Designing a minibinder for a hemerythrin-like domain

A protein surface that mixes greasy and charged side chains asks two things of a partner: cover the nonpolar parts closely, and leave the charges with water or an opposite charge for company. That is the problem at this site on a hemerythrin-like domain-containing protein from Pseudoteredinibacter, where helices display leucines, isoleucines and a tryptophan among lysines, arginines and acidic residues.

The target sequence is: MHPVYRQLCSDHRHIQRLLRCMRTIVNPLGDEGISPERLDLLLDIVEYIKTYPEYWHHPIEDQVFSLLLLKRVPESDLLREIICDHGRMEKQTLELEQILRSIAQGCVVPMKNLRTQAELYIHNQADHVEKENKWVYPLMEQHLNNSDWDWIAEKLPAIDDPLFGQQRREDYETLYGNIVAGEEDLLRIGSH

The starting minibinder, 64 residues long, is: MRFELPNGFDLSDISDEELRRILDVLFDNNLLLDFVEFLDRSGIKDFREAFEEFMEEERRERRR

The two are predicted to dock like this:
């Protein structure tokens, strides 16, 4: 397994962990509002998504998927749809960020509106990753050889995921702690 | 290190070095998808000719 392909697969697993954490924050939102701590976690999640998934992961995928299209692999319509999804998802991230920052600045936002928008956001992010894993990543493995991946790797500077990588940013320590704590809670509940 | 493309392109006049250079240009400028769409609409089978026509079109559009 080429290191670039391994990194892309690992990024998907990390995104899925992040979305599970995000879901646990969003699901209980009700009429009593959102605590400052939970709001900060959601802002950290959105900032992280802009910083690594949208900055590194999506642009890499767009080029790899375009290379697959040049190689005339099957499922060309799906590949084009997935590439278009990245632009739409990035717009959705900005829209959610605007809602969250409005709340942080003291604007009154109905919690039903925040919960609905965040639930849709989580669904769209998860659905996108699942479609790629099921239908696109197998095509990458089948149709890209080591020379293709080496060429892609030469184009990409080394990056470290600021949340899940080797040198986590201090800004993300609270978010990371919440992700891990939530996973440990699920293991305790499941073992009962 | 060999870069492979599918059947249907005329690559007889292109060295591996030139093919790599063309792909570098397309990648570095985020033009791979646009080039694929150009290939679909133009029907040109000569890869160098397709790239040259595409890049001429792209340069003209950037001057607008």
């Amino acid at each position: 397994m080429h290191p670039v392909y391994r990194q892309l697969c690992s990024d998907h697993r990390h995104i899925q962990r992040l979305l599970r954490c995000m879901r646990t924050i969003v699901n209980p939102l009700g009429d009593e509002g959102i605590s400052p701590e939970r709001l900060d976690l959601l802002l950290d999640i959105v900032e992280y998504i802009k910083t690594y998934p949208e900055y590194w992961h999506h642009p890499i995928e767009d080029q790899v998927f375009s290379l697959l299209l040049l190689k005339r692999v099957p499922e060309s319509d799906l590949l084009r749809e997935i590439i278009c999804d990245h632009g739409r998802m990035e717009k959705q991230t900005l829209e959610l960020e605007q809602i969250l920052r409005s709340i942080a600045q003291g604007c009154v936002v109905p919690m039903k509106n925040l919960r609905t928008q965040a639930e849709l956001y989580i669904h769209n992010q998860a659905d996108h990753v699942e479609k790629e894993n099921k239908w696109v990543y197998p095509l990458m493995e089948q149709h890209l050889n080591n020379s293709d991946w080496d060429w892609i790797a030469e184009k990409l500077p080394a990056i470290d995921d600021p949340l899940f990588g080797q040198q986590r940013r201090e800004d993300y320590e609270t978010l990371y702690g919440n992700i891990v704590a939530g996973e440990e809670d699920l293991l305790r509940i499941g073992s009962h | 290190m060999r870069f492979e493309l599918p059947n249907g392109f005329d690559l007889s006049d292109i060295s591996d070095e030139e093919l790599r250079r063309i792909l570098d240009v397309l990648f570095d400028n985020n033009l791979l998808l646009d080039f694929v769409e150009f290939l679909d609409r133009s029907g040109i089978k000569d890869f160098r000719e397709a790239f040259e026509e595409f890049m001429e079109e792209e340069r003209r559009e950037r001057r607008r």

All structures and binding outcomes here are predictions, with no affinity measurements behind them. The binder residues discussed are all numbered below 50, and the target residues from 60 upward.

In the starting model, the binder's first helix lies against target Trp151 and Lys155, while its second covers Ser66, Leu69 and Leu70. Its N-terminal loop runs past target Lys71 and Arg72. At each step, a script alters the current lead, meaning the best design so far, and the variant is compared with that lead.

The first step, L32Y, is predicted to weaken binding greatly. Binder Leu32, on the second helix, rests against target Ser66, and with tyrosine there the model finds no reliable placement for the binder. The longer, rigid ring probably does not fit the space available. Leucine stays.

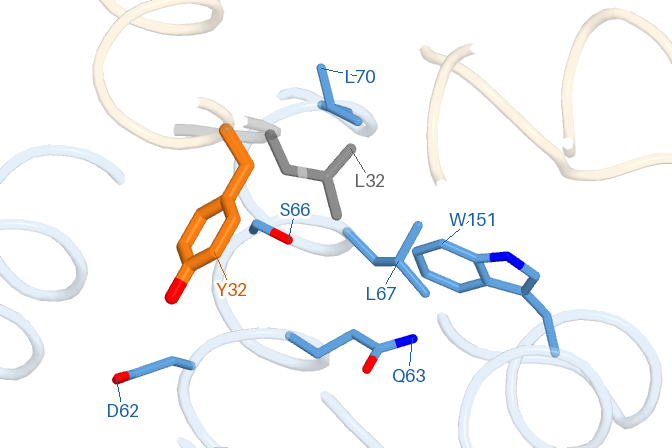
L32Y near target Gln63, Ser66 and Leu67, with the old side chain in gray, the new one in orange and target residues in blue. The close-ups each come from a single predicted structure, whose polar contacts are dashed; only those that persist from model to model count as bonds in the text.

L23M ranks better and becomes the current lead. On the binder's first helix, Leu23 touches target Trp151, whereas methionine reaches both Trp151 and Leu70. Binder Phe9 also settles against Leu70. A flexible, unbranched side chain seems well suited to spanning these nonpolar neighbors.

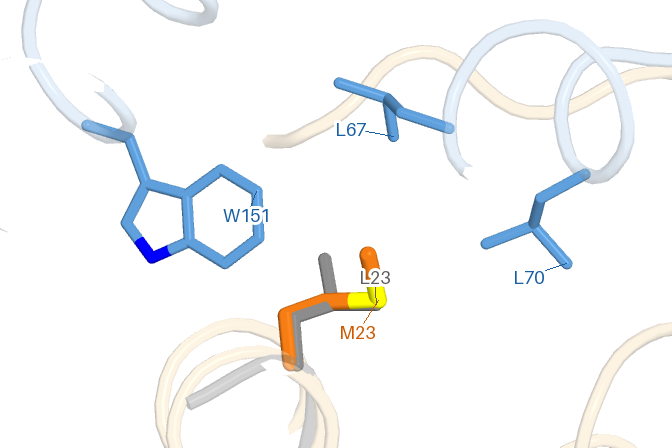
L23M with target Leu67, Leu70 and Trp151.

With N30Y, predicted affinity is about the same, and the change is not kept. Binder Asn30, in the loop between the first two helices, hydrogen-bonds to target Gln63. Tyrosine leans against that residue instead, and binder Glu37 picks up a salt bridge to target Arg80. The gains and the loss may simply cancel.

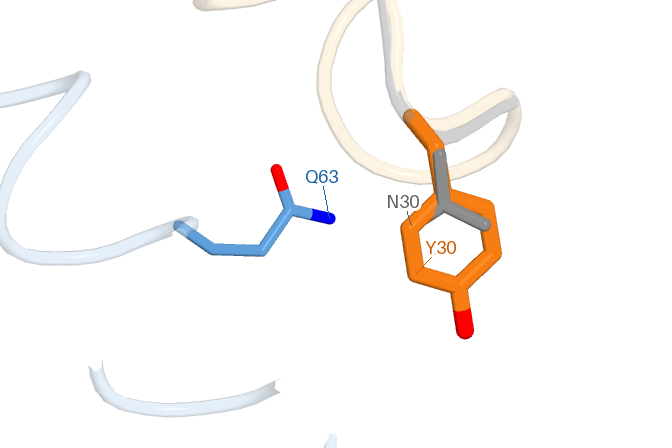
N30Y beside target Gln63.

F9E underperforms in silico and is dropped. Phe9, in the binder's N-terminal loop, covers target Leu70, but glutamate makes no lasting contact. A carboxylate is a poor partner for leucine and likely prefers water. A new contact between binder Phe27 and target Leu156 does not make up the difference.

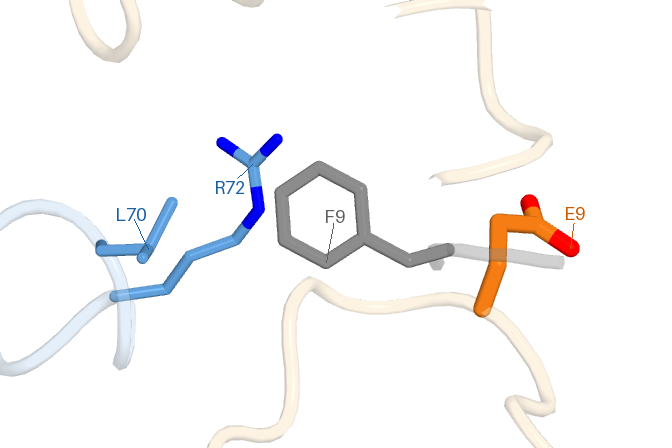
F9E with target Leu70 and Arg72.

The combination P6M+N30T+L32A is disfavored by the calculation. Binder Pro6 lies against target Lys71 and Arg72, while methionine goes to His143. Thr30 loses the hydrogen bond to Gln63, and Ala32 only grazes Ser66, where the lead's leucine meets both Ser66 and Leu67. Binder Phe27 shifts from Lys155 toward Ser66, Leu67 and Leu70, perhaps filling the vacated space, and Phe9 leaves Leu70. No single change can be blamed, and none is kept.

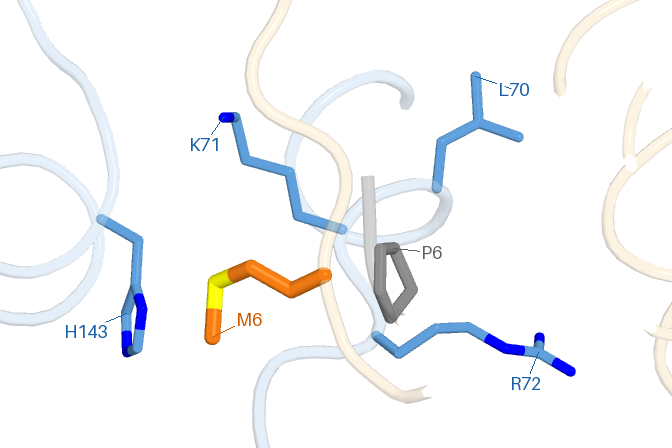
P6M with target Lys71, Arg72 and His143.

F27D+L32Q+V36L ranks far worse, so the lead stands. Binder Phe27 normally nestles among target Gln63, Trp151 and Lys155, Leu32 meets Ser66 and Leu67, and Val36 covers Leu69 and Leu70. The variant has no dependable bound arrangement. Putting a charge and an amide into this largely nonpolar center is a plausible cause, although the extra bulk at position 36 could contribute.

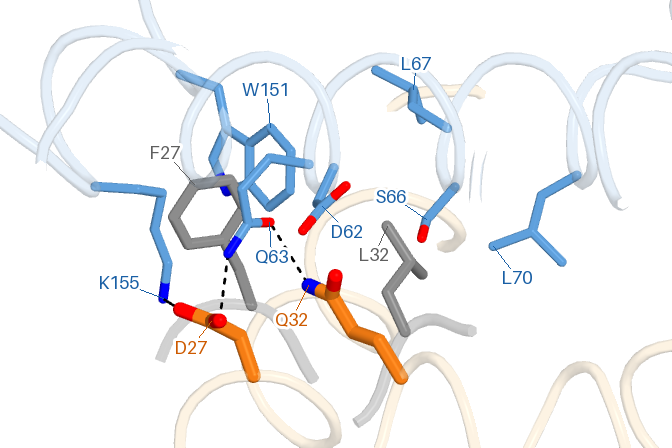
F27D+L32Q among target Gln63, Ser66, Leu67, Trp151 and Lys155.

F27W is predicted to strengthen binding and is carried forward. On the binder's first helix, tryptophan preserves the backbone hydrogen bond to target Gln63 and the packing against Gln63, Trp151 and Lys155. It also reaches Ile152, which suggests that the larger ring fills this hydrophobic area more completely. Elsewhere, binder Glu37 pairs with target Arg80.

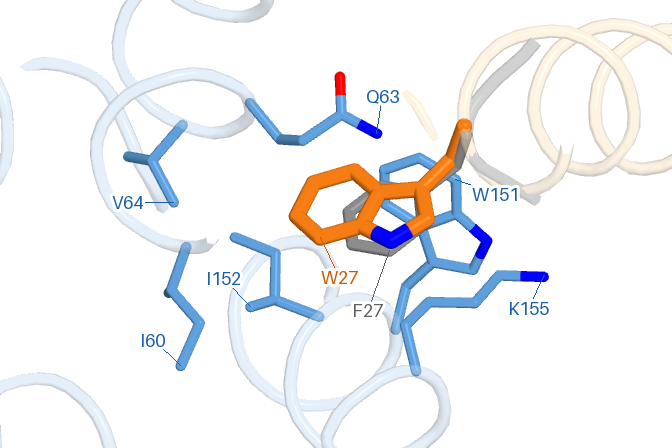
F27W with target Gln63, Trp151, Ile152 and Lys155.

For F9K+R20M+M23W, predicted affinity is far lower, and the set is discarded. In the lead, binder Phe9 touches target Leu70 and Arg72, Arg20 lies on Trp151 while pairing with Glu154, and Met23 spans Leu70 and Trp151. The variant cannot be placed with confidence. A positive charge near Arg72, a lost salt bridge and crowding at position 23 are all possible reasons.

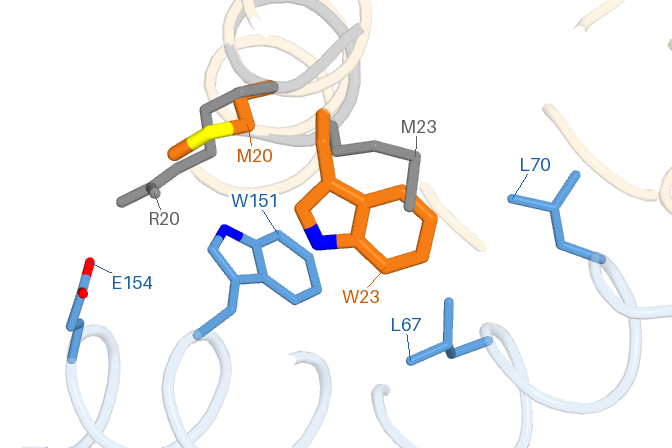
R20M+M23W, overlaid on the earlier design's pose, with target Leu67, Leu70, Trp151 and Glu154.

E17A leaves the ranking essentially unchanged and is not adopted. This position is on the binder's first helix, but neither glutamate nor alanine holds a contact with the target, so there is probably little at stake for the interface.

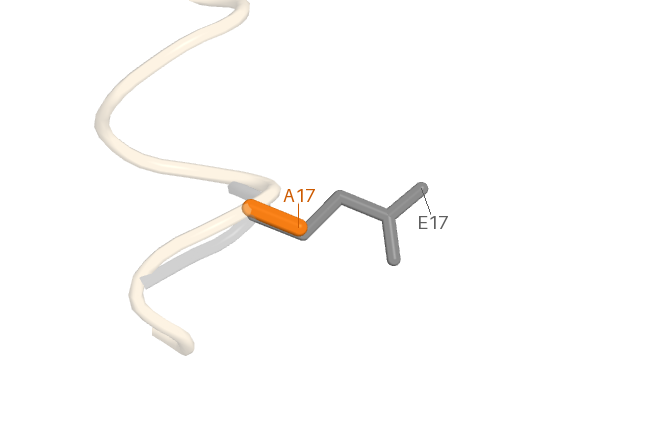
E17A on the binder, with no target residue near enough to be drawn.

E4G outperforms the current lead in silico and replaces it. Binder Glu4 forms a backbone hydrogen bond to target Lys71. Glycine only brushes that lysine, and neighboring Phe3 takes over the bond. Binder Met1 also gains contact with target Asp148, and Asp28 with Lys155. Glycine's backbone freedom may let the loop settle more comfortably, a benefit that would need no side chain contact at all.

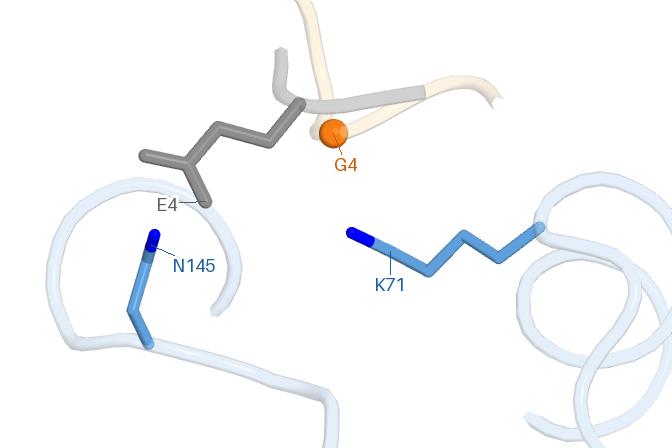
E4G near target Lys71 and Asn145.

G8V+L39T+D40E is favored by the calculation, and all three changes are kept. In the binder's loop, Val8 lightly touches target Arg72, where glycine had no stable contact. On the second helix, Leu39 only skims Leu70 and Arg72, but threonine hydrogen-bonds to Arg72. Asp40 pairs with both Arg72 and Arg80, while glutamate keeps only Arg80. Binder Phe9 gains contact with Arg72, and Phe47 loses Leu70. A better arrangement around Arg72 may explain the result, but the credit belongs to the set.

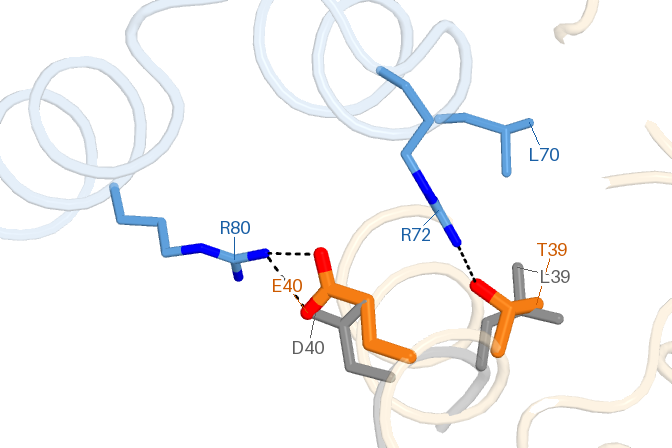
L39T+D40E with target Leu70, Arg72 and Arg80.

M23F+D24L+L32Y is predicted to weaken binding sharply and is set aside. Binder Asp24 hydrogen-bonds to target Trp151 and forms a salt bridge with Lys155, neither of which a leucine side chain can do. Rings also replace Met23, beside Leu70 and Trp151, and Leu32, beside Ser66 and Leu67. No convincing complex emerges. L32Y is a suspect because it has the same effect alone in the starting design.

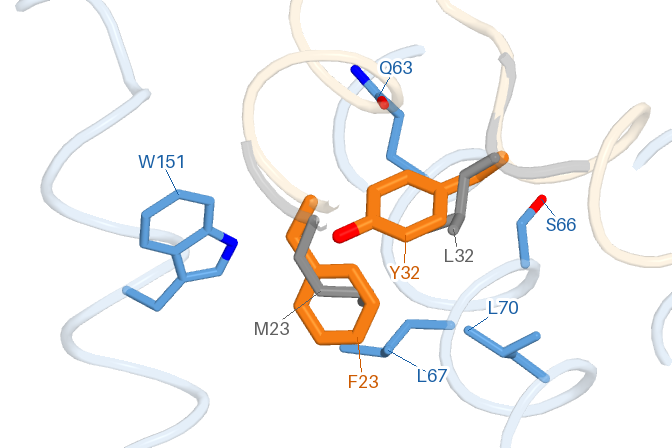
M23F+L32Y with target Ser66, Leu67, Leu70 and Trp151.

P6Q+M23F+N30S ranks worse, leaving the lead in place. Binder Phe23 retains methionine's contacts and adds target Leu67. However, Gln6 gives up proline's hold on Lys71 and Arg72, and Ser30 hardly reaches Gln63, losing the hydrogen bond. Binder Leu5 gains Lys71, but Met1, Phe9 and Asp28 each lose some packing. The loop losses may outweigh any gain, though phenylalanine's own effect cannot be separated out.

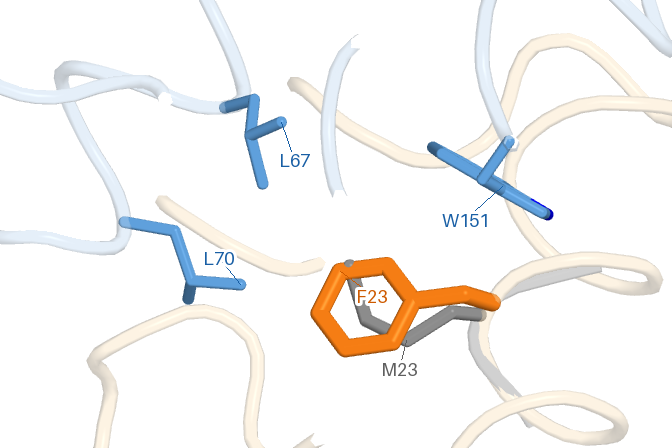
M23F with target Leu67, Leu70 and Trp151.

W27L performs about as well as the current lead in silico, so tryptophan stays. Binder Leu27 still touches target Gln63, Trp151 and Lys155, trading Ile152 for Leu156 and losing the backbone hydrogen bond. An aromatic ring is apparently not essential here, since a smaller hydrophobic side chain can find different packing.

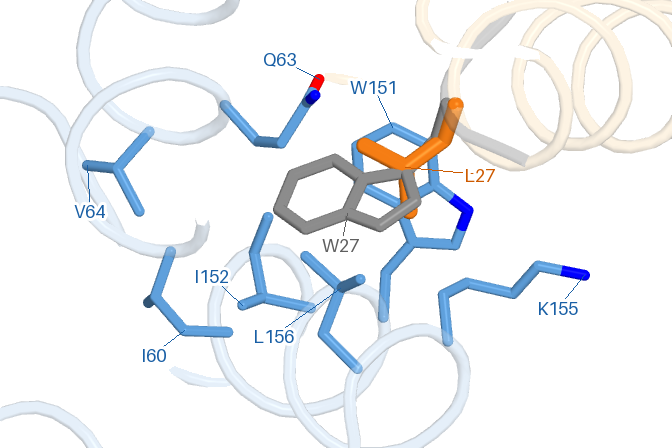
W27L among target Gln63, Trp151, Ile152, Lys155 and Leu156.

F9A+L32D+L33S is strongly disfavored by the calculation and is not retained. In the lead, binder Phe9 covers target Leu70 and Arg72, Leu32 meets Ser66 and Leu67, and Leu33 loosely borders Ser66, Leu69 and Ile83. The variant yields no trustworthy pose, probably because it strips away nonpolar surface and puts a charge beside Leu67.

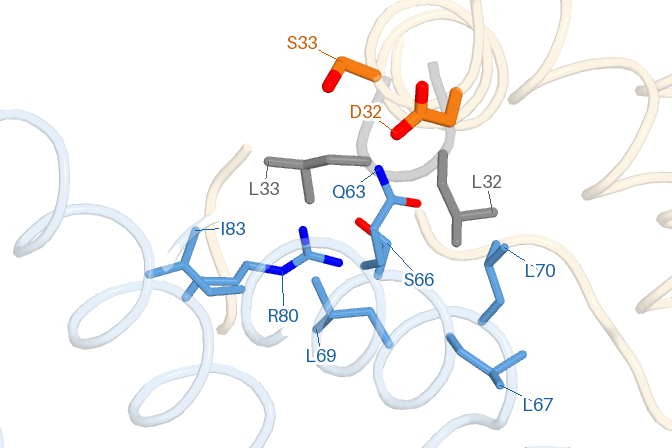
L32D+L33S with target Ser66, Leu67, Leu69 and Ile83.

With L33F, predicted affinity holds roughly level, and leucine remains. On the binder's second helix, phenylalanine turns the glancing contacts of Leu33 into firmer packing against target Leu69, Arg80 and Ile83. The contacts do not explain why this brings no benefit.

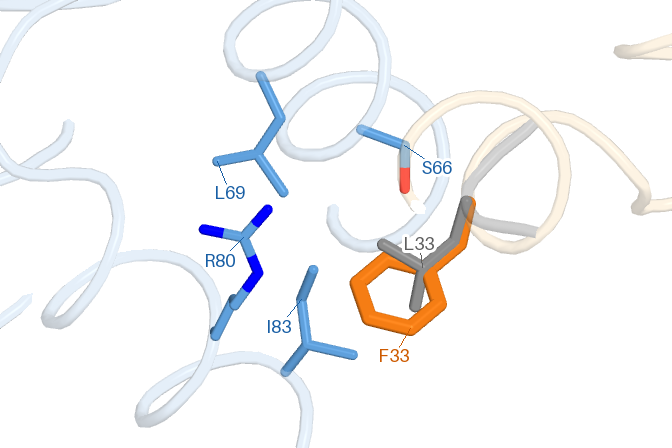
L33F with target Ser66, Leu69, Arg80 and Ile83.

The best design overall carries E4G+G8V+L23M+F27W+L39T+D40E. It ranks far better than the starting design, and its interface is predicted with confidence.

Its sequence is: MRFGLPNVFDLSDISDEELRRIMDVLWDNNLLLDFVEFTERSGIKDFREAFEEFMEEERRERRR

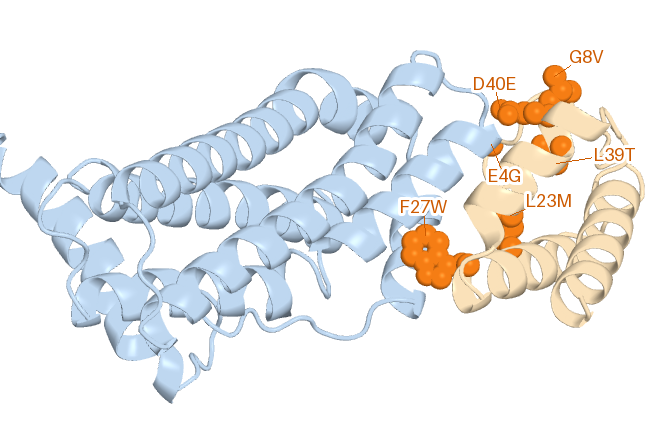
The whole final complex, with the target in pale blue, the binder in pale orange and side chains that differ from the start as orange spheres.

Against this target, the predictions favor a hydrophobic center over target Leu67, Leu70 and Trp151. On the binder, that means methionine at position 23 to span Leu70 and Trp151, a sizeable nonpolar residue such as tryptophan or leucine at 27, and leucine at 32. Binder Phe9, Phe35 and Val36 help complete the cover over Leu70.

Around that center, the favored design matches polar groups. Binder Arg20 pairs with target Glu154, Asp24 and Asp28 with Lys155, and Asn30 with Gln63. Binder Thr39 and Glu40 meet Arg72 and Arg80, though they are tested only together with Val8. In the N-terminal loop, glycine is favored at position 4, and Pro6 is replaced only in combinations that rank worse.

The predictions argue most directly against tyrosine at binder position 32 and glutamate at 9. They also disfavor combinations that put polar or charged residues into the hydrophobic center, or that add bulk at 23 while removing a neighboring salt bridge.